# Reading a minibinder interface on a mycobacterial anti-sigma factor

A leucine on a surface helix marks this site on the anti-sigma regulatory factor from Mycobacteriaceae. The starting design, an 83-residue minibinder, surrounded it with aromatic and aliphatic side chains and reached outward to charged residues nearby. Every structure and binding effect described here was computed, and none was measured.

Target sequence: MNTPTELGFSSNGPADAQTVAEFRNAFAQWLRANFALDADRLSDVLLAVNEALTNSAEFAYVQAQQPGTMSVTARYDAADRRLVAMVSDQGLWLEKTPDGKPSTRGRGIELMRALSDRATIDRSASGTRVQLEFDDCRLVSHECYADSA

Starting binder: SIYEEYFEIAKKLDDLLSKYWNGEEVDLEEFKEVFEEFKKIRKELIEYIGKRKNVDLSNHKEYYFSSEFVLKRLEEEEKEKNQ

Predicted structure:
């Protein structure tokens, strides 16, 4: 398997609100620099990843005395023209539910599903991973001029 | 656009949360006002997305753990100063 040498984005830091904002801004810059997405689509991608990051930051604070870490990566699958973003943390998304049971459902899952083409949440003893897929993403590639005038 | 408005208000709230975690003073009334603005615009944004995507998001559940934690702490701190 080749290393991820294609177009990609990666950041790692503490799972807190300041880091969510920093990652969101960097991801937005990366999206605008590399993809030809209309304004609504760009907003959809950014919001979906923002929701996943917020879930990591929110649940780490509820269950721990200090934040764990979270990571965001994104890659472009050129074969399927698909943008894949992944958000992971080392925490358990344990929510206090009205019935007192731990819940593995995070905040905003329905929103992430509505904003993406696929949303997958994998939970394990080592943490939680959210994968968001966006079909039909086109790279900013060769600049066309003259022939469209 | 509603996205721009949302992220502007979200940034205000994030800035106040960051101040709190950095140990800086955060005004209780300012925090309450920004948090209420955030909840309002977030509801509007979710309704907008539901209409645009033709998906019913009315059962979407929201949790504001960090903001509620900080709000509770600020309220406790205000009580201690007044008592």
């Amino acid at each position: 398997m080749n290393t991820p040498t294609e177009l990609g984005f990666s950041s790692n830091g503490p799972a807190d609100a300041q880091t969510v904002a920093e990652f969101r801004n960097a991801f937005a810059q990366w999206l605008r620099a590399n993809f030809a997405l209309d304004a609504d689509r760009l907003s959809d991608v950014l919001l979906a990843v923002n929701e996943a990051l917020t879930n990591s930051a929110e649940f780490a604070y509820v269950q721990a005395q200090q934040p764990g870490t979270m990571s965001v990566t994104a890659r472009y699958d050129a074969a399927d023209r698909r943008l894949v973003a992944m958000v992971s943390d080392q925490g358990l998304w344990l929510e206090k539910t009205p019935d007192g049971k731990p819940s593995t459902r995070g905040r905003g899952i329905e929103l992430m599903r509505a904003l993406s083409d696929r949303a997958t949440i994998d939970r394990s003893a080592s943490g939680t991973r959210v994968q968001l897929e966006f079909d039909d993403c086109r790279l900013v590639s060769h600049e066309c001029y003259a022939d469209s005038a | 656009s509603i996205y721009e408005e949302y992220f502007e208000i979200a940034k205000k709230l994030d800035d106040l949360l960051s101040k709190y975690w950095n140990g800086e003073e955060v005004d209780l009334e300012e925090f309450k006002e920004v948090f209420e603005e955030f909840k309002k615009i977030r509801k509007e944004l979710i309704e907008y997305i539901g209409k645009r995507k033709n998906v019913d998001l009315s059962n979407h559940k929201e949790y504001y753990f960090s903001s509620e934690f900080v709000l509770k702490r600020l309220e406790e701190e205000e009580k201690e100063k007044n008592q």

That leucine is target L47, and binder Y3, Y6, F7 and L45 lay against it. Each round below was built on, and compared with, the best design up to that point, which I call the baseline.

## The binder's loop and third helix

Round 1, H60Q+Y63H, gave a predicted gain in binding. Both positions lie in the loop after the binder's second helix. Q60 kept the histidine's contact with target G108 and added hydrogen bonds to the backbone of target E110 and L111. Where Y63 had rested against target R107, H63 made a backbone hydrogen bond to it and touched target F59. The new polar contacts may have helped, but neither substitution was tested alone. The pair was carried forward.

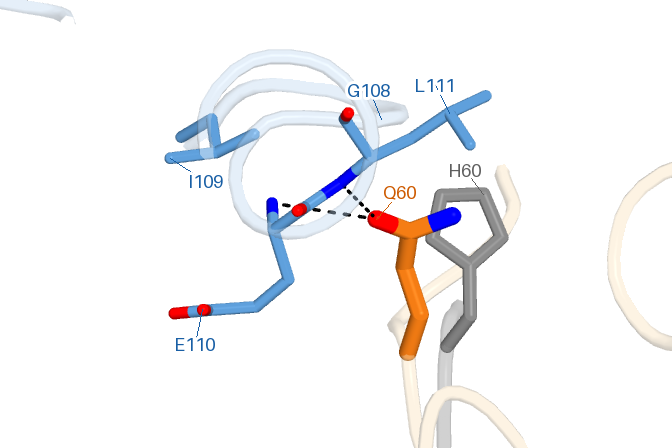
H60Q beside target G108, I109, E110 and L111, with the old side chain in gray, the new one in orange and target residues in blue. Only one of the repeated predictions is pictured each time, with dashes for its possible hydrogen bonds; only those that persist from model to model count as bonds in the text.

In round 2, L57K+S66N, computed binding went down. Loop residue L57 had leaned on target E110, whereas lysine found no lasting partner despite its complementary charge. N66, in the third helix, still hydrogen-bonded to target E58 and touched F59, but lacked serine's backbone bond. The binder also shifted, and its Q60 lost hold of the target, so the cost may have been spread across the interface.

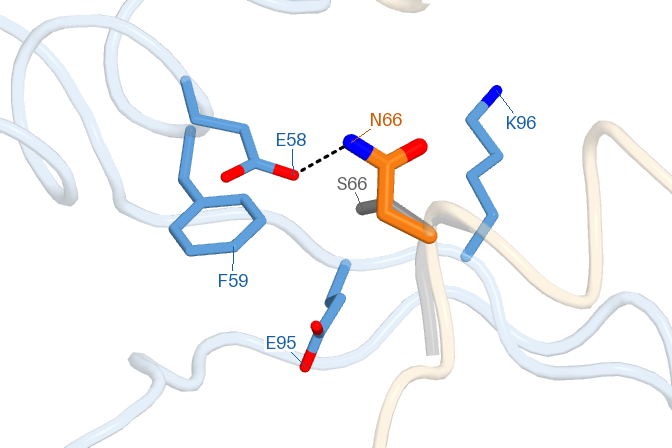
S66N near target E58, F59, E95 and K96, with the old binder superimposed on the new pose.

Round 3 tried Y3F+F65H and left predicted binding about level. In the first helix, F3 stayed against target S43 and L47 but had no hydroxyl to bond with D44. In the third, H65 traded target E58 and V62 for F59 and a hydrogen bond to E95. The changes may have offset each other, and the baseline stood.

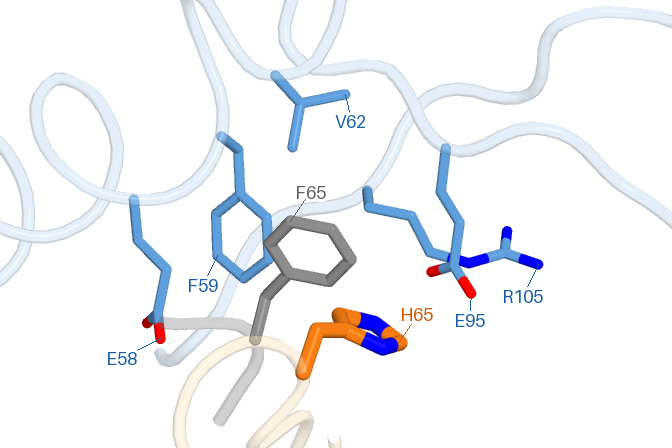
F65H among target E58, F59, V62 and E95.

Y6N+F38I+K61Q, in round 4, made the design less likely to bind, by the model. The small, polar N6 only grazed target L47, which tyrosine had covered. Position 38 in the second helix lost a faint contact with target R107, while loop position 61 shed a positive charge near target R105. Uncovering the leucine is a plausible cause, although binder E62 also ended up near the like-charged target E51.

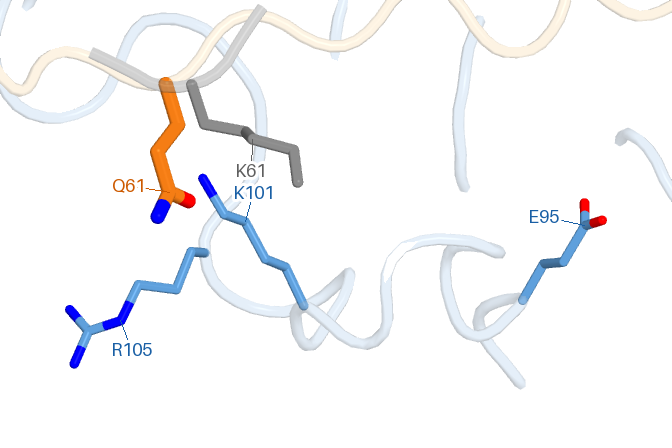
K61Q with target E95, K101 and R105.

Round 5 combined F7L+L57Y+E62R for a large predicted loss. In the first helix, F7 had spanned target R24, L46, L47 and N50, but leucine reached only R24. In the loop, Y57 met target A114 instead of E110, and R62 lay against target R107 as glutamate had. The pose moved, separating binder I49 from target L111. Losing the broad aromatic ring probably mattered, though its share was not isolated.

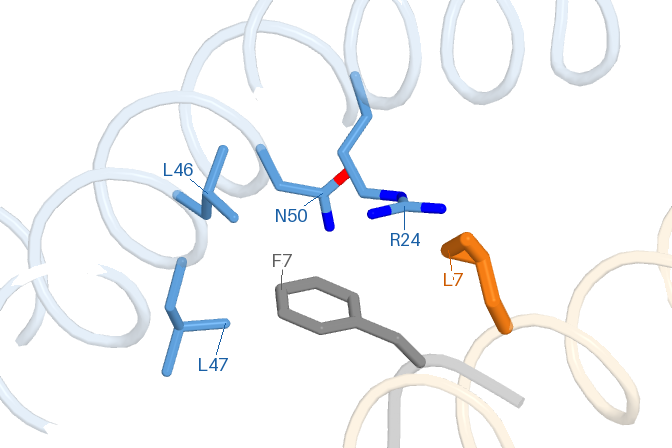
F7L facing target R24, L46, L47 and N50.

With F65N+S66K in round 6, expected affinity hardly moved. N65 touched target F59 in place of E58 and V62. K66 gave up serine's hydrogen bonds to target E58 but lay alongside it and bonded to the backbone of target A57. This part of the third helix seemed able to find alternative contacts. The round 1 design remained the baseline.

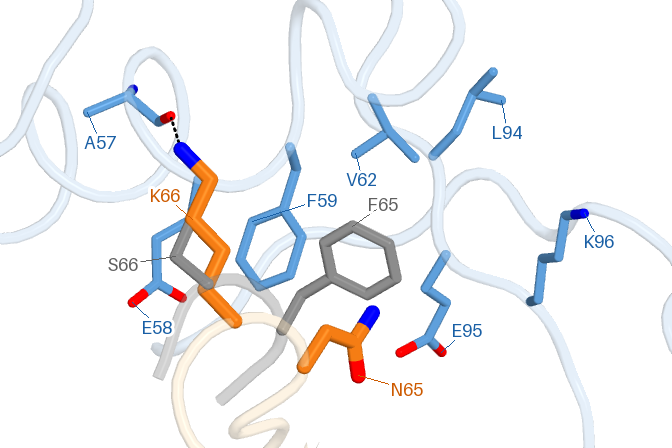
F65N+S66K near target A57, E58, F59 and V62.

## The target helix bearing R24

Round 7, Y6F+D14E+K61R, was predicted to strengthen binding greatly. F6 kept a ring on target L47, and R61 left the vicinity of target R105 to brush R107 and G108. In the first helix, D14 had formed a salt bridge with target R24 in the starting design, but in the baseline it touched only A17. Glutamate, longer by a methylene, made that bridge while contacting target A17 and A21.

Along the same binder helix, K11 met target A21, S18 hydrogen-bonded to target Q18, and W21 settled against target Y61. The extra reach may have helped seat the whole helix, but the credit belongs to the set. All three substitutions entered the baseline.

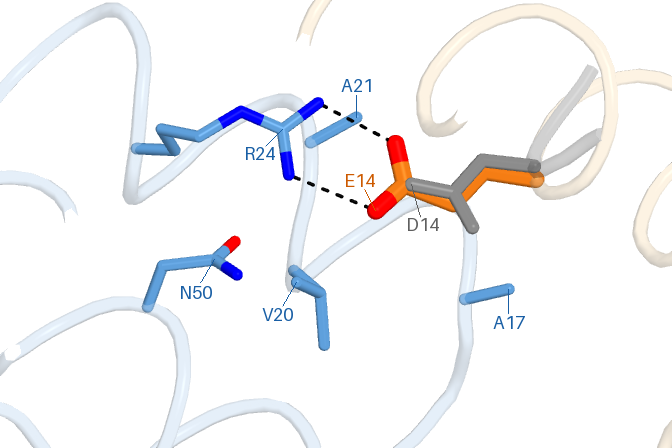
D14E beside target A17, V20, A21 and R24.

F7E+H63F followed in round 8, and computed binding fell sharply. E7 held none of the phenylalanine's contacts, even with target R24, and a carboxylate is a poor match for target L46 and L47. In the loop, F63 exchanged the backbone bond to target R107 for contact with F59 and R105. Binder K11 and E14 also left target A21. Together with round 5, this suggested that F7 anchored the first helix.

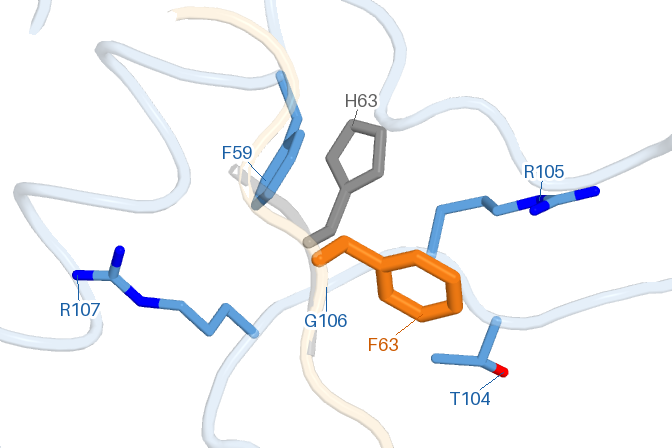
H63F near target F59, R105, G106 and R107.

Round 9, E14D+R52H+R61L, was expected to reduce affinity substantially. The shorter D14 lost target A21 and the bridge to R24, and the contacts of binder K11 and S18 disappeared too. In the second helix, H52 could not replace arginine's salt bridge to target D44. L61 stayed peripheral. Broken charge pairing on both helices is the likeliest explanation.

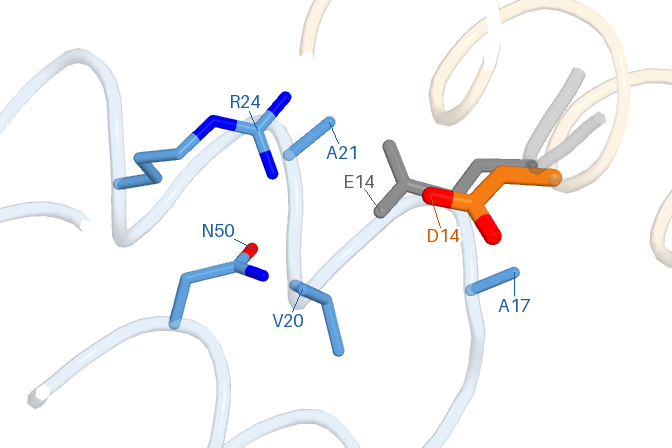
E14D with target A17, A21, R24 and N50.

## Around target L111 and E58

In round 10, Q60N+H63Y made no appreciable difference to predicted binding. The shorter N60 still touched target G108 but no longer bonded to the backbone of E110 and L111. Y63 retained the backbone bond to target R107 and rested on R105. Evidently neither side chain introduced in round 1 was indispensable in this background. The round 7 baseline stayed.

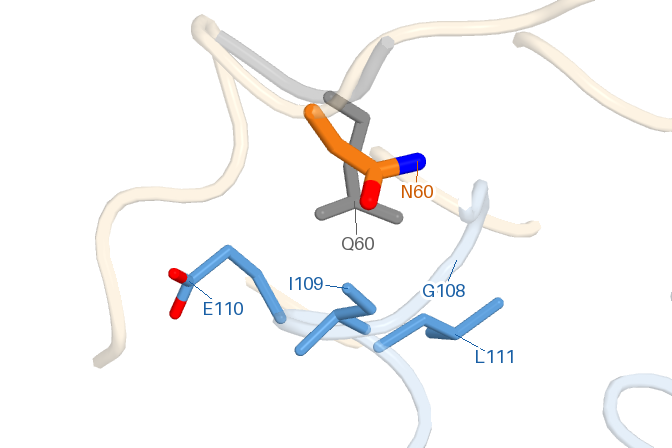
Q60N beside target G108, I109, E110 and L111.

Round 11 introduced I49E+E62Y, which left the design far less likely to bind, by the model. I49, in the second helix, had nestled against target L111 and L115, while loop residue E62 only skimmed target R107. The variant could not be placed reliably on the target, so its contacts are unknown. Putting a charge against those leucines is a reasonable suspect, since glutamate would have to shed water there.

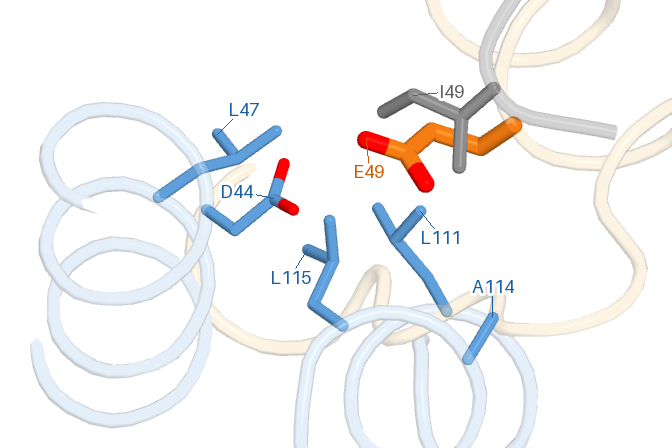
I49E near target L47, L111, A114 and L115, with the variant superimposed on the earlier design's pose.

K11I+R61E+S66I, round 12, brought neither a predicted gain nor a loss. In the first helix, I11 left target A21 and scarcely reached R24, while E61 had no stable partner. I66 lacked serine's hydroxyl bond to target E58 but preserved the backbone bond and lay against target E58 and Y61. Added nonpolar contact may have compensated.

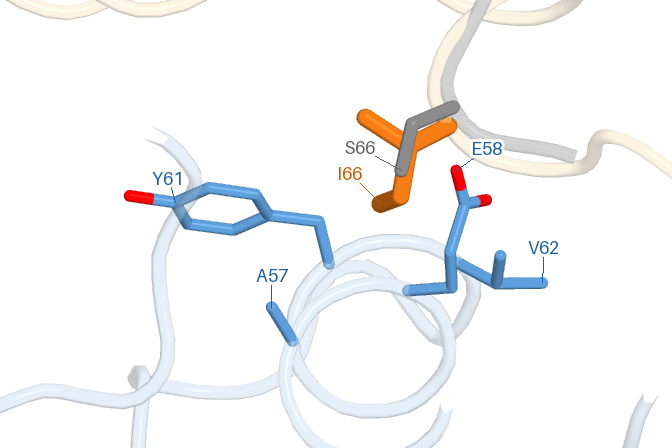
S66I among target A57, E58, Y61 and V62.

Computed binding also held steady with R61E+E62D+S66T in round 13. The two loop positions had little contact with the target before or after. T66, which shares serine's hydroxyl, kept the hydrogen bonding to target E58 and added contact with target Y61. Charge reversal at binder position 61 had again been tolerated, arguing against a special role for its arginine. Neither this variant nor the previous one was adopted.

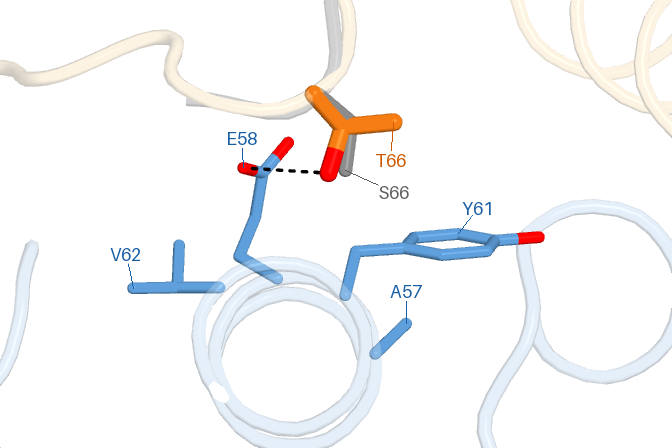
S66T next to target A57, E58, Y61 and V62.

## The flanks of the interface

Round 14, E14H+R52V+F65Q, produced a large predicted loss. H14 contacted target A17, Q18 and A21 and bonded to the Q18 backbone, but made no salt bridge with R24. V52 lost the bridge to target D44. Q65 reproduced phenylalanine's contacts with target E58 and V62, which points toward the other two substitutions. As in round 9, positions 14 and 52 changed together, so their costs could not be separated.

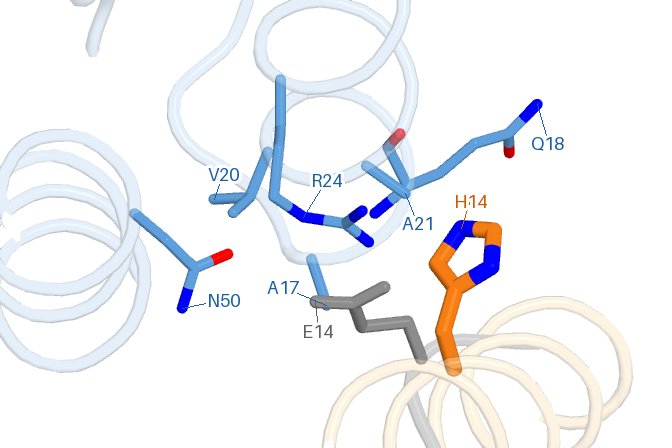
E14H facing target A17, Q18, A21 and R24.

After W21F+F31Y+Q60H in round 15, the design was about as likely to bind as the baseline, by the model. In the first helix, the smaller F21 no longer reached target Y61. Position 31, in the second, had no steady contact with either ring. H60 touched target L111 without glutamine's hydrogen bonds. These lost contacts do not explain the level result, unless they contributed little.

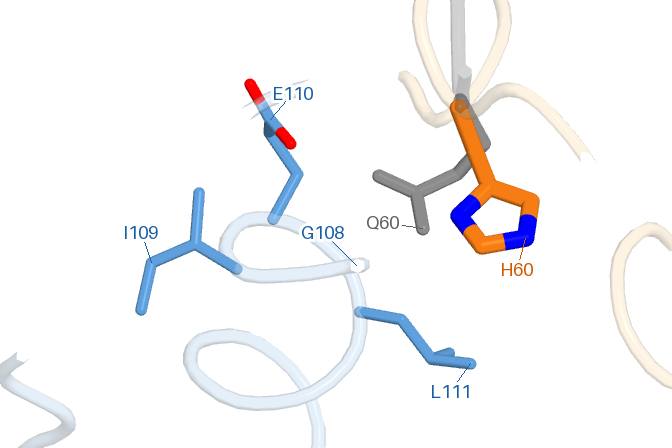
Q60H with target G108, I109, E110 and L111.

Round 16 paired Q60N+H63I, leaving expected affinity essentially unchanged. N60 made only glancing contact with target G108, E110 and L111, and I63 moved from target R107 to T54. Both positions gave up their hydrogen bonds without an evident penalty, again suggesting a forgiving loop. The baseline was retained.

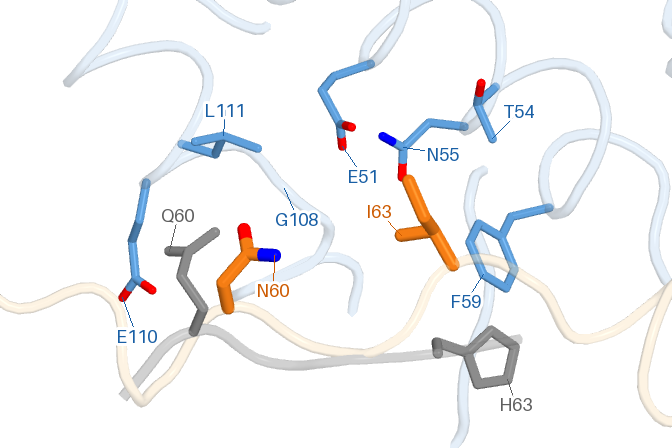
Q60N+H63I near target T54, F59, G108, E110 and L111.

E14R+L17S, in round 17, was predicted to weaken binding severely. R14 kept contact only with target A17, and its positive charge could not pair with R24. A turn along the first helix, the small S17 lost leucine's contact with target A17. Binder S18 and W21 also let go of target Q18 and Y61, respectively, as though that end of the helix had loosened.

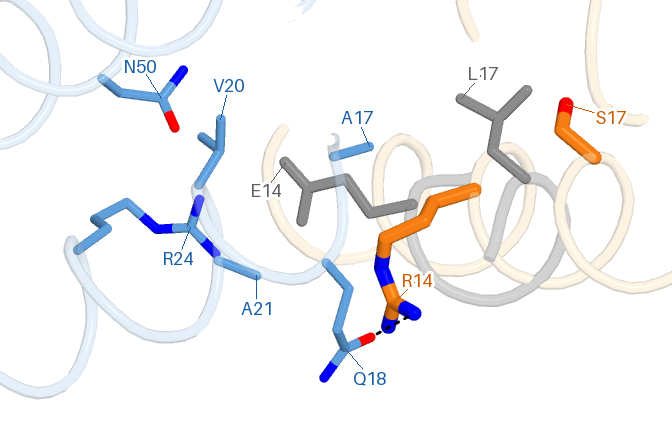
E14R+L17S beside target A17, Q18, A21 and R24.

## What the site asks of a binder

The best design overall came from round 7. It carried Y6F+D14E+H60Q+K61R+Y63H and was far more likely to bind than the starting design, by the model.

Final binder: SIYEEFFEIAKKLEDLLSKYWNGEEVDLEEFKEVFEEFKKIRKELIEYIGKRKNVDLSNQREHYFSSEFVLKRLEEEEKEKNQ

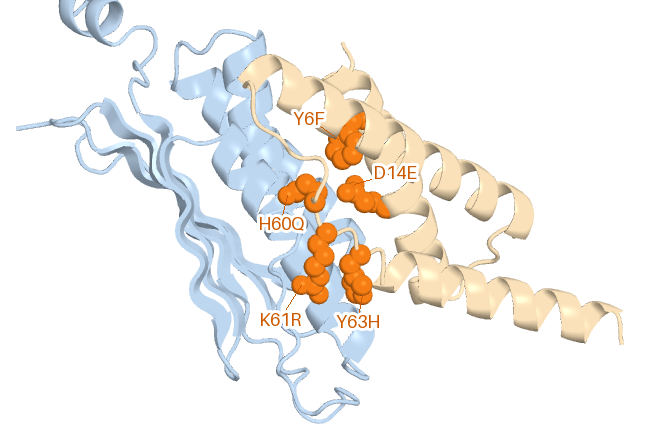
The whole final complex, with the target in pale blue, the binder in pale orange and side chains that differ from the start as orange spheres.

The predictions favor a hydrophobic center: phenylalanine at binder position 7 against target R24, L46, L47 and N50, aromatic rings at 3 and 6 around target L47, and a nonpolar residue such as isoleucine at 49 against target L111 and L115. Beside that center, they favor glutamate at 14 to reach target R24, arginine at 52 to pair with target D44, and possibly leucine at 17 against target A17. Since every round changed several residues, these assignments remain inferences.

Binder positions 60, 61, 63, 65 and 66 each accepted varied side chains with little change in computed binding, so they appear to offer the most freedom. The predictions argue against acidic residues at 7 or 49, replacing the rings at 6 or 7 with smaller side chains, shortening, neutralizing or reversing the acid at 14, and removing the positive charge at 52.